Side-chain chemistry at the interface of a nanobody and a bacterial sulfur carrier

The target is a small bacterial sulfur carrier protein used in making hydroxyethylthiazole phosphate, a precursor of thiamine. The binder is a nanobody of 122 residues, and both chains are numbered sequentially, without an antibody numbering scheme.

Target sequence: MRQERDGMQVKLNGKLVKLDAVGTVAELLEQRNLRATLVAVEQNGTIVPRAEFDRRAIRDGDELEIVHFVGGG

Starting design: QVQLQESGGGLVQAGGSLRLSCAASGRTFSIDAMGWFRQAPGKEREFVAAVLWRGGRTYNADSVKGRFTISRDNAKNTVSLQMNSLKPEDTAVYYCAAMEGGVIDPNGTAYWGQGTQVTVSS

In silico complex, binder last:
């Protein structure tokens, strides 16, 4: 069985994106090297409190907005 | 590249209001988002608010939800942060930021302003 769950699609900042091996908001942020204190995350129209990042599940078809200003350190 | 200039900081009584502005200049055609961060002495810089250029959607940190409103002037590459019901805990240096190349793109570029001090006295 292929890991078809690794082919999860979400709408990330308005674009369809395939996510691999990601179950929570915190895992997505770690995979992309984003610090939790420097981001805002909205899931399906609702801001995710920073305290919930490590337990907030991401599901196929989710609409996610992640705002982080990468670069320059 | 992109230059950011903040304005509007200052001293205000608790319960009061301030409006910060940030103007972007230079090669601004590729900006995808602008926002505000803040840093109190001895603390990490933290996200406050942002607006995405495409679609105009806005975001606020939970700690300022309902009190701060970010807005943009499309014609001027300017964002503003209306800060109402200010509390002493909002005291910090507020930094404007702009993002080129998408906010989760590891090859994107972020630009930062020099910061403007906001002090809320009790």
């Amino acid at each position: 069985m292929r890991q078809e769950r690794d082919g999860m699609q979400v709408k990330l900042n308005g674009k369809l994106v395939k996510l691999d091996a990601v179950g929570t908001v915190a895992e997505l942020l770690e995979q992309r090297n984003l610090r939790a204190t420097l981001v805002a995350v909205e899931q399906n129209g609702t801001i995710v409190p920073r305290a919930e990042f490590d337990r907030r599940a991401i599901r196929d078809g989710d609409e996610l907005e992640i705002v982080h200003f990468v670069g320059g350190g | 590249q992109v230059q950011l200039q903040e304005s509007g900081g200052g001293l205000v009584q608790a319960g009061g209001s301030l409006r910060l502005s940030c103007a972007a200049s230079g090669r601004t055609f590729s900006i995808d988002a602008m926002g505000w961060f803040r840093q109190a002495p001895g603390k990490e810089r933290e996200f406050v608010a942002a607006v995405l250029w495409r679609g105009g959607r806005t975001y606020n940190a939970d700690s300022v939800k309902g009190r701060f409103t970010i807005s943009r002037d499309n014609a001027k590459n300017t964002v503003s942060l209306q800060m109402n019901s200010l509390k002493p805990e909002d005291t910090a240096v507020y930094y404007c930021a702009a993002m080129e190349g998408g906010v989760i793109d590891p090859n994107g570029t972020a630009y930062w302003g020099q910061g403007t001090q906001v002090t809320v006295s009790s």

The site spans the target's last strand, its neighbours and the tail from His68 to Gly73. Initially, the binder's Ala33, Phe37, Ala50, Ala97, Met99 and Ala110 surround the target's Phe69. Binder Arg57 and Glu44 form salt bridges with target Glu42 and Arg35, respectively. All structures and effects described here are computed, not measured. The starting design serves as the first lead.

In the first round, the A98P/G108W variant is predicted to be a worse binder than the current lead. Both positions lie in CDR3, where Ala98 grazes the target's Phe69 and Gly108 brushes its Val70 and Gly71. The variant cannot be placed with confidence, so its contacts are unknown. Proline may distort the base of the loop, or tryptophan may crowd the target's tail.

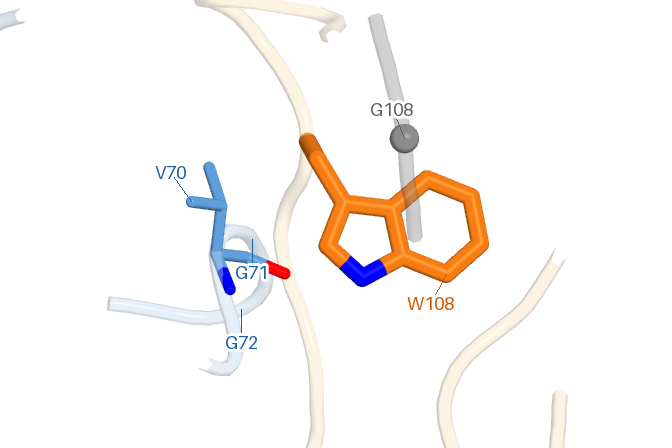
G108W beside target Val70, Gly71 and Gly72, with the variant laid onto the earlier pose; in close-ups the old side chain is gray, the new one orange and the target's residues blue. The close-ups each come from a single predicted structure, whose polar contacts are dashed; the discussion ignores those that don't recur across predictions.

Against the current lead, V103Y/N107D is predicted to leave the nanobody a better binder. In CDR3, Val103 only skims the target, whereas Tyr103 lies against its Val67, hydrogen-bonds to Glu65 and uses its backbone to bond with His68. A ring with a polar tip plausibly suits this mixed surface. Position 107 makes no lasting contact before or after. Elsewhere, binder Tyr59 and Gly108 gain hydrogen bonds to target Glu42 and Gly72, respectively, while binder Ala110 lets go of Val70. Both substitutions are carried forward.

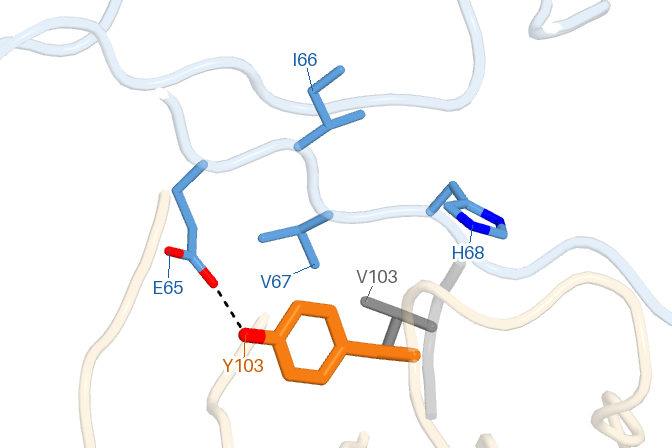
V103Y with target Glu65, Ile66, Val67 and His68, the old binder laid onto the new pose.

Following L52Y/A97Y, predicted binding is greatly reduced. In the lead, Leu52 of CDR2 rests on the target's Val67, and Ala97 of CDR3 on its Phe69. No reliable arrangement emerges for the variant. One reading is that a tyrosine at 97 fills space that Phe69 needs, although the ring at 52 may contribute.

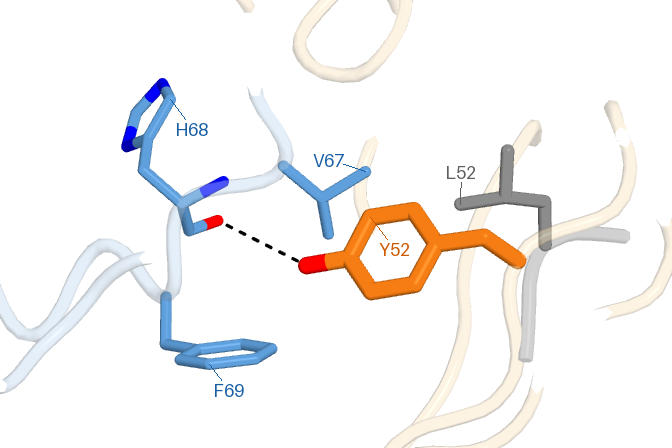
L52Y near target Val67, His68 and Phe69.

Consider G35F/A97Y, which is expected to worsen binding sharply. Gly35 of CDR1 lies at the edge of contact with the target's Phe69, the ring that Ala97 also meets. The docking is again uncertain, but added bulk at both positions would plausibly close the hollow that receives this ring.

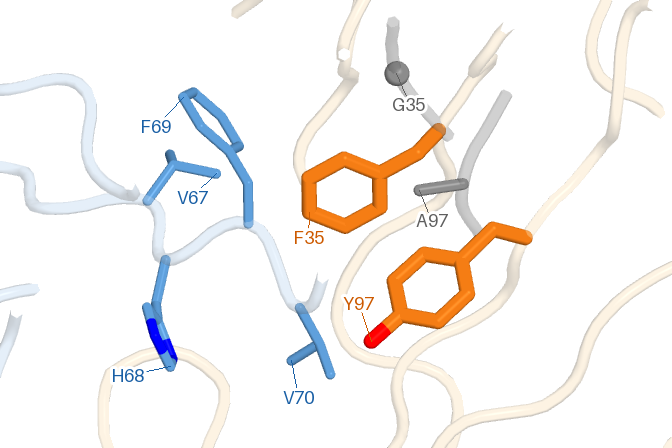
G35F/A97Y near target Val67, His68, Phe69 and Val70.

The G35D/R57K variant is modelled as a far worse binder than the current lead, and its placement is unresolved. Aspartate at 35 would put a charge beside the target's nonpolar Phe69. Lysine at 57 in CDR2 keeps the positive charge, but may not reproduce the reach and geometry of arginine's salt bridge with target Glu42.

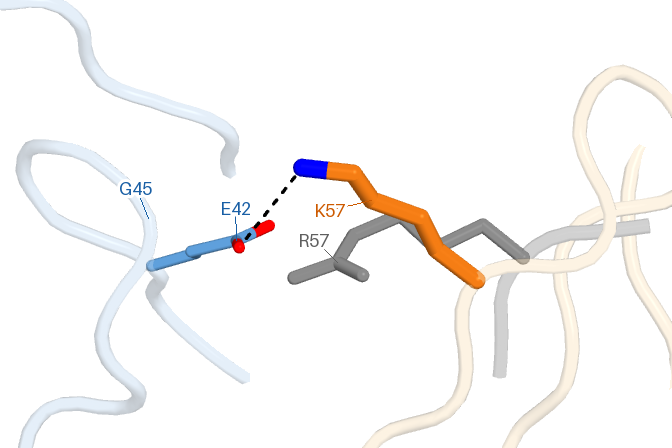
R57K with target Glu42 and Gly45.

A98F/G108S is predicted to make the current lead a much poorer binder. Ala98 sits at the margin of the target's Phe69, and Gly108 now bonds backbone to backbone with its Gly72. With no trustworthy model of the variant complex, the cause is open: phenylalanine may disturb the base of CDR3, or serine may disfavor a backbone shape open to glycine.

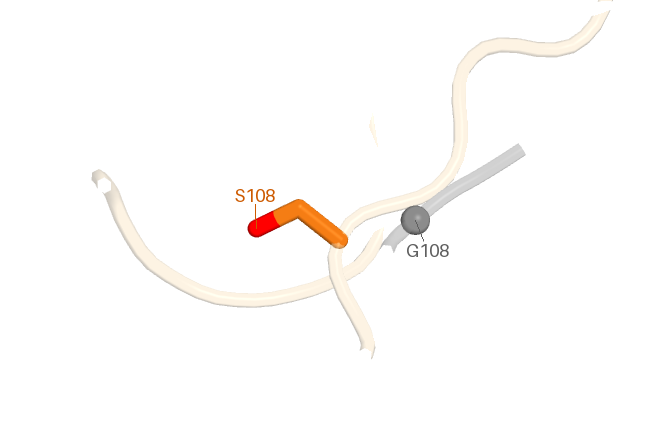
G108S, with no target residue close enough to be drawn.

After A50K/T109S, computed binding falls steeply, and the binder finds no convincing position. Ala50 of CDR2 lies against the target's Phe69, while Thr109 of CDR3 just reaches its Gly72. A long, charged lysine in a nonpolar hollow seems the likelier difficulty, though the two changes are not tested apart.

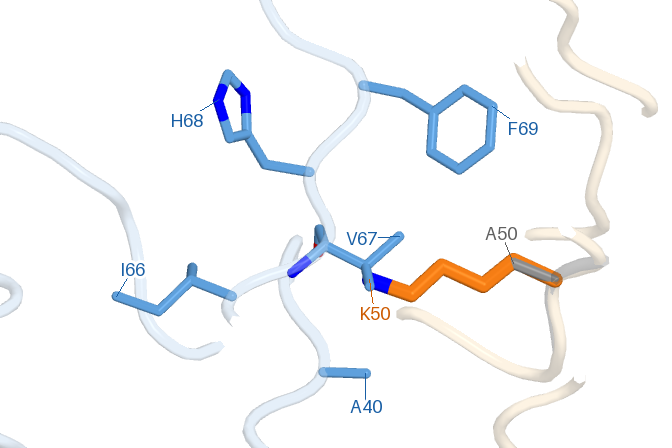
A50K with target Ala40, Ile66, Val67, His68 and Phe69, the variant laid onto the earlier pose.

The next round brings M99K/P106D, which is expected to improve binding. Lys99 in CDR3 keeps methionine's contact with the target's Phe69 and adds a hydrogen bond to the Val70 backbone. Pro106 only brushes the target's Gly71, whereas Asp106, which has the backbone NH that proline lacks, makes a main-chain hydrogen bond with Gly72. Both changes appear to suit a tail whose polar groups are mostly backbone, and the pair joins the lead.

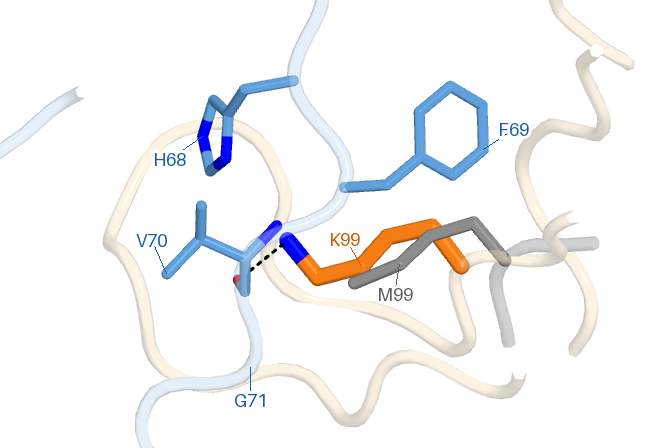
M99K with target His68, Phe69, Val70 and Gly71.

The L52R/G108T variant is a worse binder than the current lead in the prediction. Arg52 exchanges leucine's contact with target Val67 for a salt bridge with Glu65, while Thr108 loses glycine's backbone bond to Gly72 and leaves the interface. Since tryptophan and serine at 108 also accompany losses, the missing glycine is a reasonable suspect.

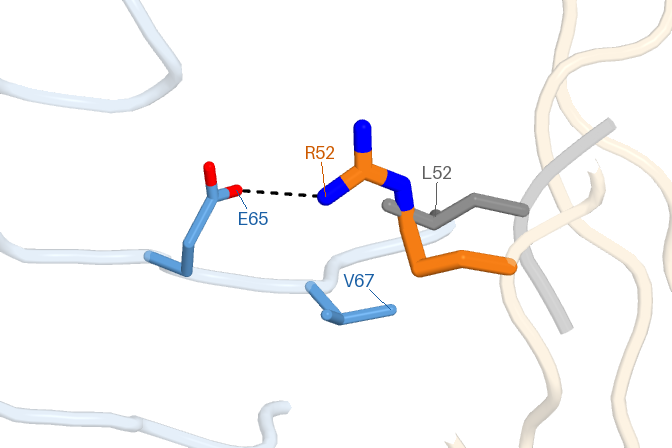
L52R with target Glu65 and Val67.

Relative to the current lead, R57T/D107E is predicted to yield a poorer binder. Short, neutral Thr57 gives up the salt bridge with the target's Glu42 and finds no other partner. Neither acid at 107 engages the target consistently, so the lost charge pair is the more evident explanation.

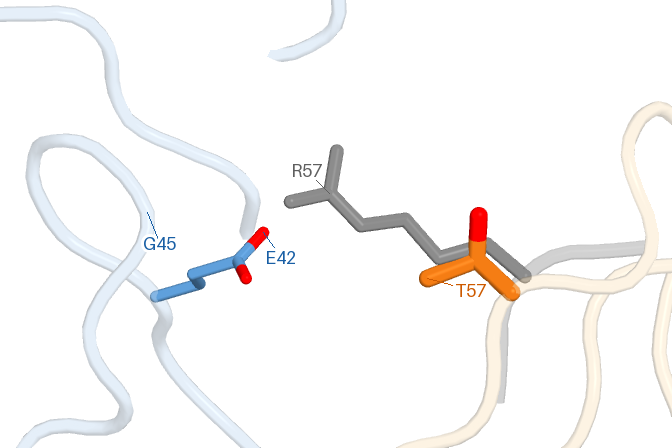
R57T with target Glu42 and Gly45.

With R57A/A97M, modelled binding is strongly reduced, and no dependable complex is obtained. Alanine cannot pair with the target's Glu42, and methionine, like tyrosine before it, enlarges a small residue that meets Phe69. Either change could account for the result.

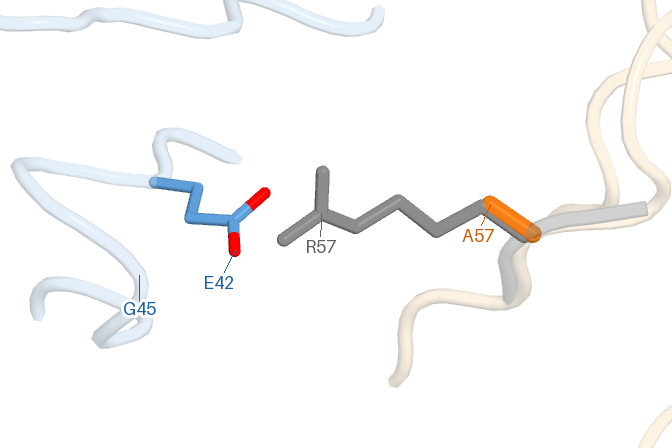
R57A with target Glu42 and Gly45, the variant laid onto the earlier pose.

Consider next Y59F/Y103R, which is computed to worsen binding considerably. Tyr59 of CDR2 covers the target's Ala40, Glu42, Ile47 and Val67 and hydrogen-bonds to Glu42. Phe59, lacking the hydroxyl, loses that bond and shifts from Ala40 and Ile47 toward Glu65. Tyr103 by now leans on target Asn13 and retains its backbone bond to His68, whereas Arg103 merely grazes both. Each tyrosine appears to offer something its replacement does not.

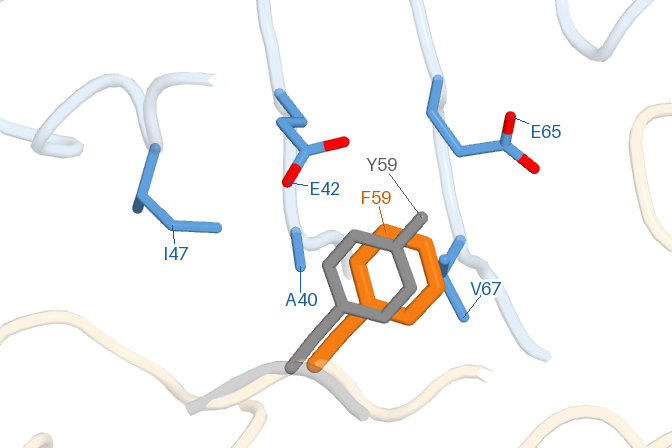
Y59F with target Ala40, Glu42, Ile47, Glu65 and Val67.

Toward the target, the F29S/K99Y variant is predicted to be a far worse binder than the current lead. Phe29 of CDR1 has no regular contact with the target, while Lys99 meets its Phe69 and the Val70 backbone. The variant's position is too uncertain for contacts to explain the loss. Phe29 may support the binder's own loop structure, so the result cannot be assigned to Tyr99.

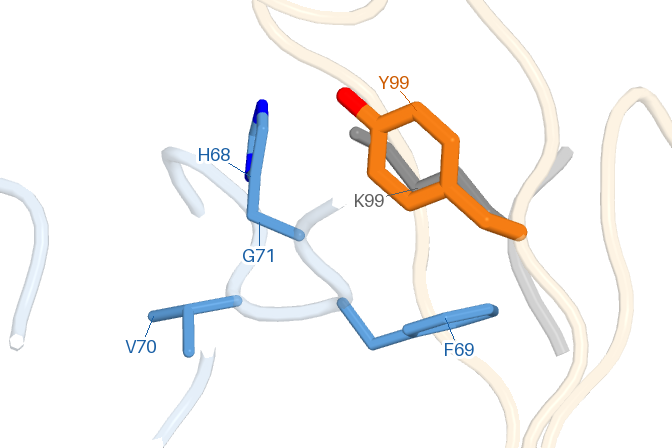
K99Y with target His68, Phe69, Val70 and Gly71.

Against the current lead, G55R/G102P is expected to give a better binder. Gly55 of CDR2 stays clear of the target, but Arg55 reaches its Glu65 and forms a salt bridge, adding positive charge opposite an acidic patch. Position 102 remains out of contact, so any benefit of proline would be indirect, perhaps through stiffening CDR3. Both substitutions are retained.

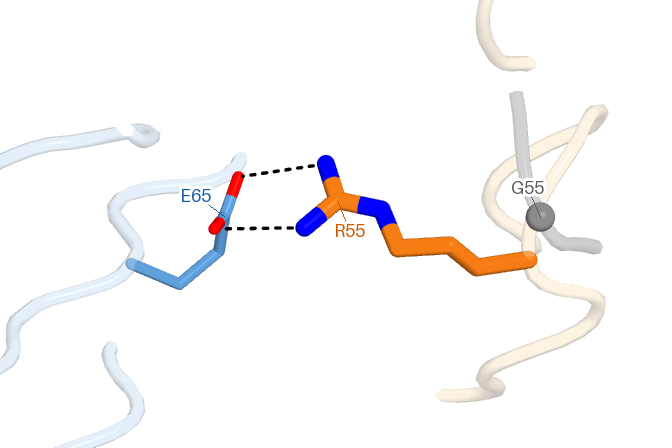
G55R with target Glu65.

Following R55W/T58S, predicted binding is much reduced. Trp55 loses the salt bridge with the target's Glu65 without settling elsewhere, and Ser58 gives up threonine's faint contact with its Ile47. Binder Asp105 also loses a salt bridge with target Arg32, although binder Ile104 gains contact with His68. The result is consistent with charge serving better than bulk at 55.

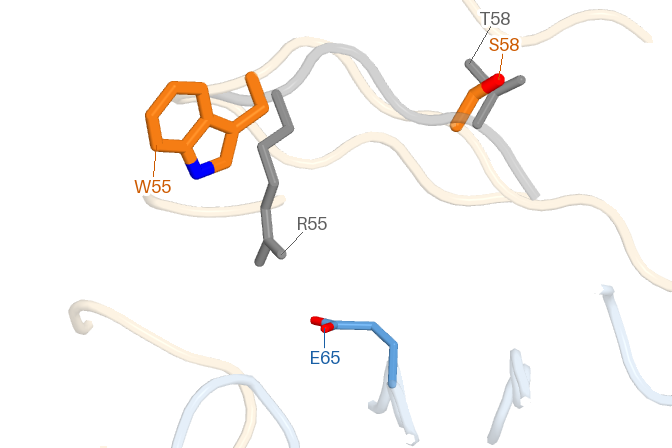
R55W/T58S with target Glu65.

Another round introduces G35A/Y103H, which is predicted to worsen binding markedly. Ala35 now presses against the target's Phe69, but binder Ala50 loses its own contact with that ring, suggesting that even a methyl group displaces it. His103 lies against target Asn13 without tyrosine's backbone bond to His68. In the framework, binder Glu44 and Arg45 lose contacts with target Thr37 and Leu38, respectively, while binder Asp62 gains a bond to the Arg50 backbone.

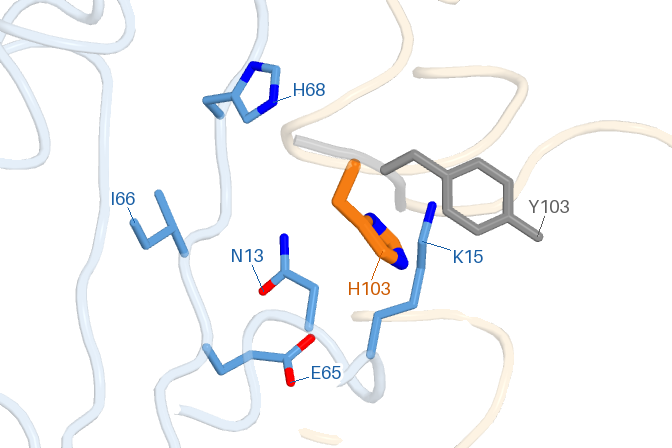
Y103H with target Asn13, Lys15, Glu65, Ile66 and His68.

The L52R/K99Y variant is modelled as a better binder than the current lead. Arg52 keeps leucine's contact with the target's Val67 and turns a simple touch on Glu65 into a salt bridge. Tyr99 spreads over both His68 and Phe69, where lysine at this stage meets only Phe69. Binder Tyr103 now bonds through its side chain to the His68 backbone, and framework hydrogen bonds to target Thr37 from Glu44 and Arg45 are lost. Both substitutions are kept. Each appeared earlier in a losing pair, which suggests that G108T and F29S caused those losses, although the lead has also changed since.

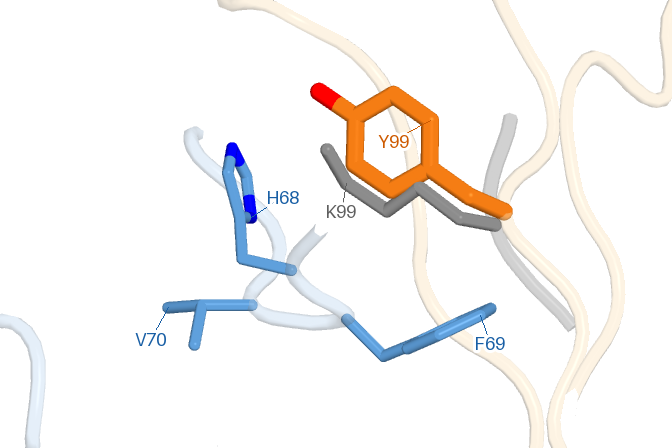
K99Y with target His68, Phe69 and Val70.

Compared with the current lead, Y99Q/D106T is predicted to leave a much poorer binder. Gln99 still meets the target's His68 and Phe69 and adds a hydrogen bond to the Val70 backbone, while Thr106 loses aspartate's marginal contact with Gly72. Binder Tyr103 releases target Asn13 and its bond to His68, though binder Arg52 and Pro102 gain hydrogen bonds. These mixed changes do not clearly explain so large a loss.

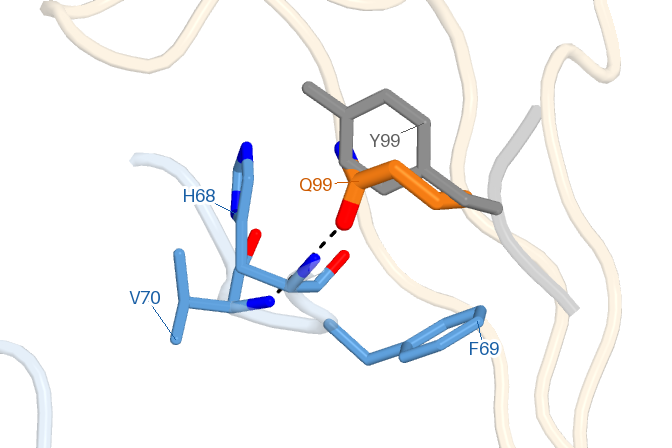
Y99Q with target His68, Phe69 and Val70.

The best design overall is therefore the lead established by L52R/K99Y. It differs from the start by L52R/G55R/M99Y/G102P/V103Y/P106D/N107D, has a confidently modelled interface and is predicted to bind far better.

Final design: QVQLQESGGGLVQAGGSLRLSCAASGRTFSIDAMGWFRQAPGKEREFVAAVRWRRGRTYNADSVKGRFTISRDNAKNTVSLQMNSLKPEDTAVYYCAAYEGPYIDDDGTAYWGQGTQVTVSS

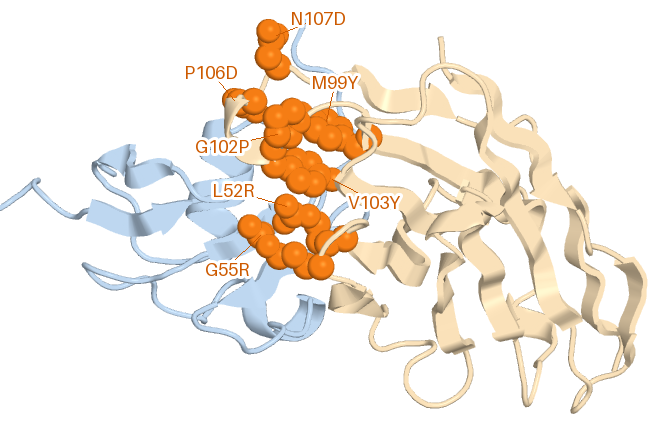
The whole final complex, with the target pale blue, the binder pale orange and the side chains that differ from the start as orange spheres.

The predictions favor a binder that encloses the target's Phe69 while leaving it room. Binder positions 33, 35, 50 and 97 are best kept small, with aromatic Phe37, Tyr99 and Trp112 around them. Opposite the target's Glu42 and Glu65, they favor arginine at 57 and 52. Arg55 also accompanies a gain, although its salt bridge does not persist in the final model. Tyrosines at 59 and 103 combine surface contact with hydrogen bonds to target Glu42 and His68, and Gly108 pairs with the backbone of the tail. In the framework, Phe47 holds the target's Thr37 to Ala40, and Glu44 pairs with its Arg35.

The changes to avoid, on these predictions, are added bulk or charge at 35, 50 and 97, replacement of Arg57, Ala98 or either interface tyrosine at 59 and 103, any of the side chains tried at 108, and possibly loss of Phe29. Because every round changes two residues, these preferences remain inferences, firmest where different pairs point the same way.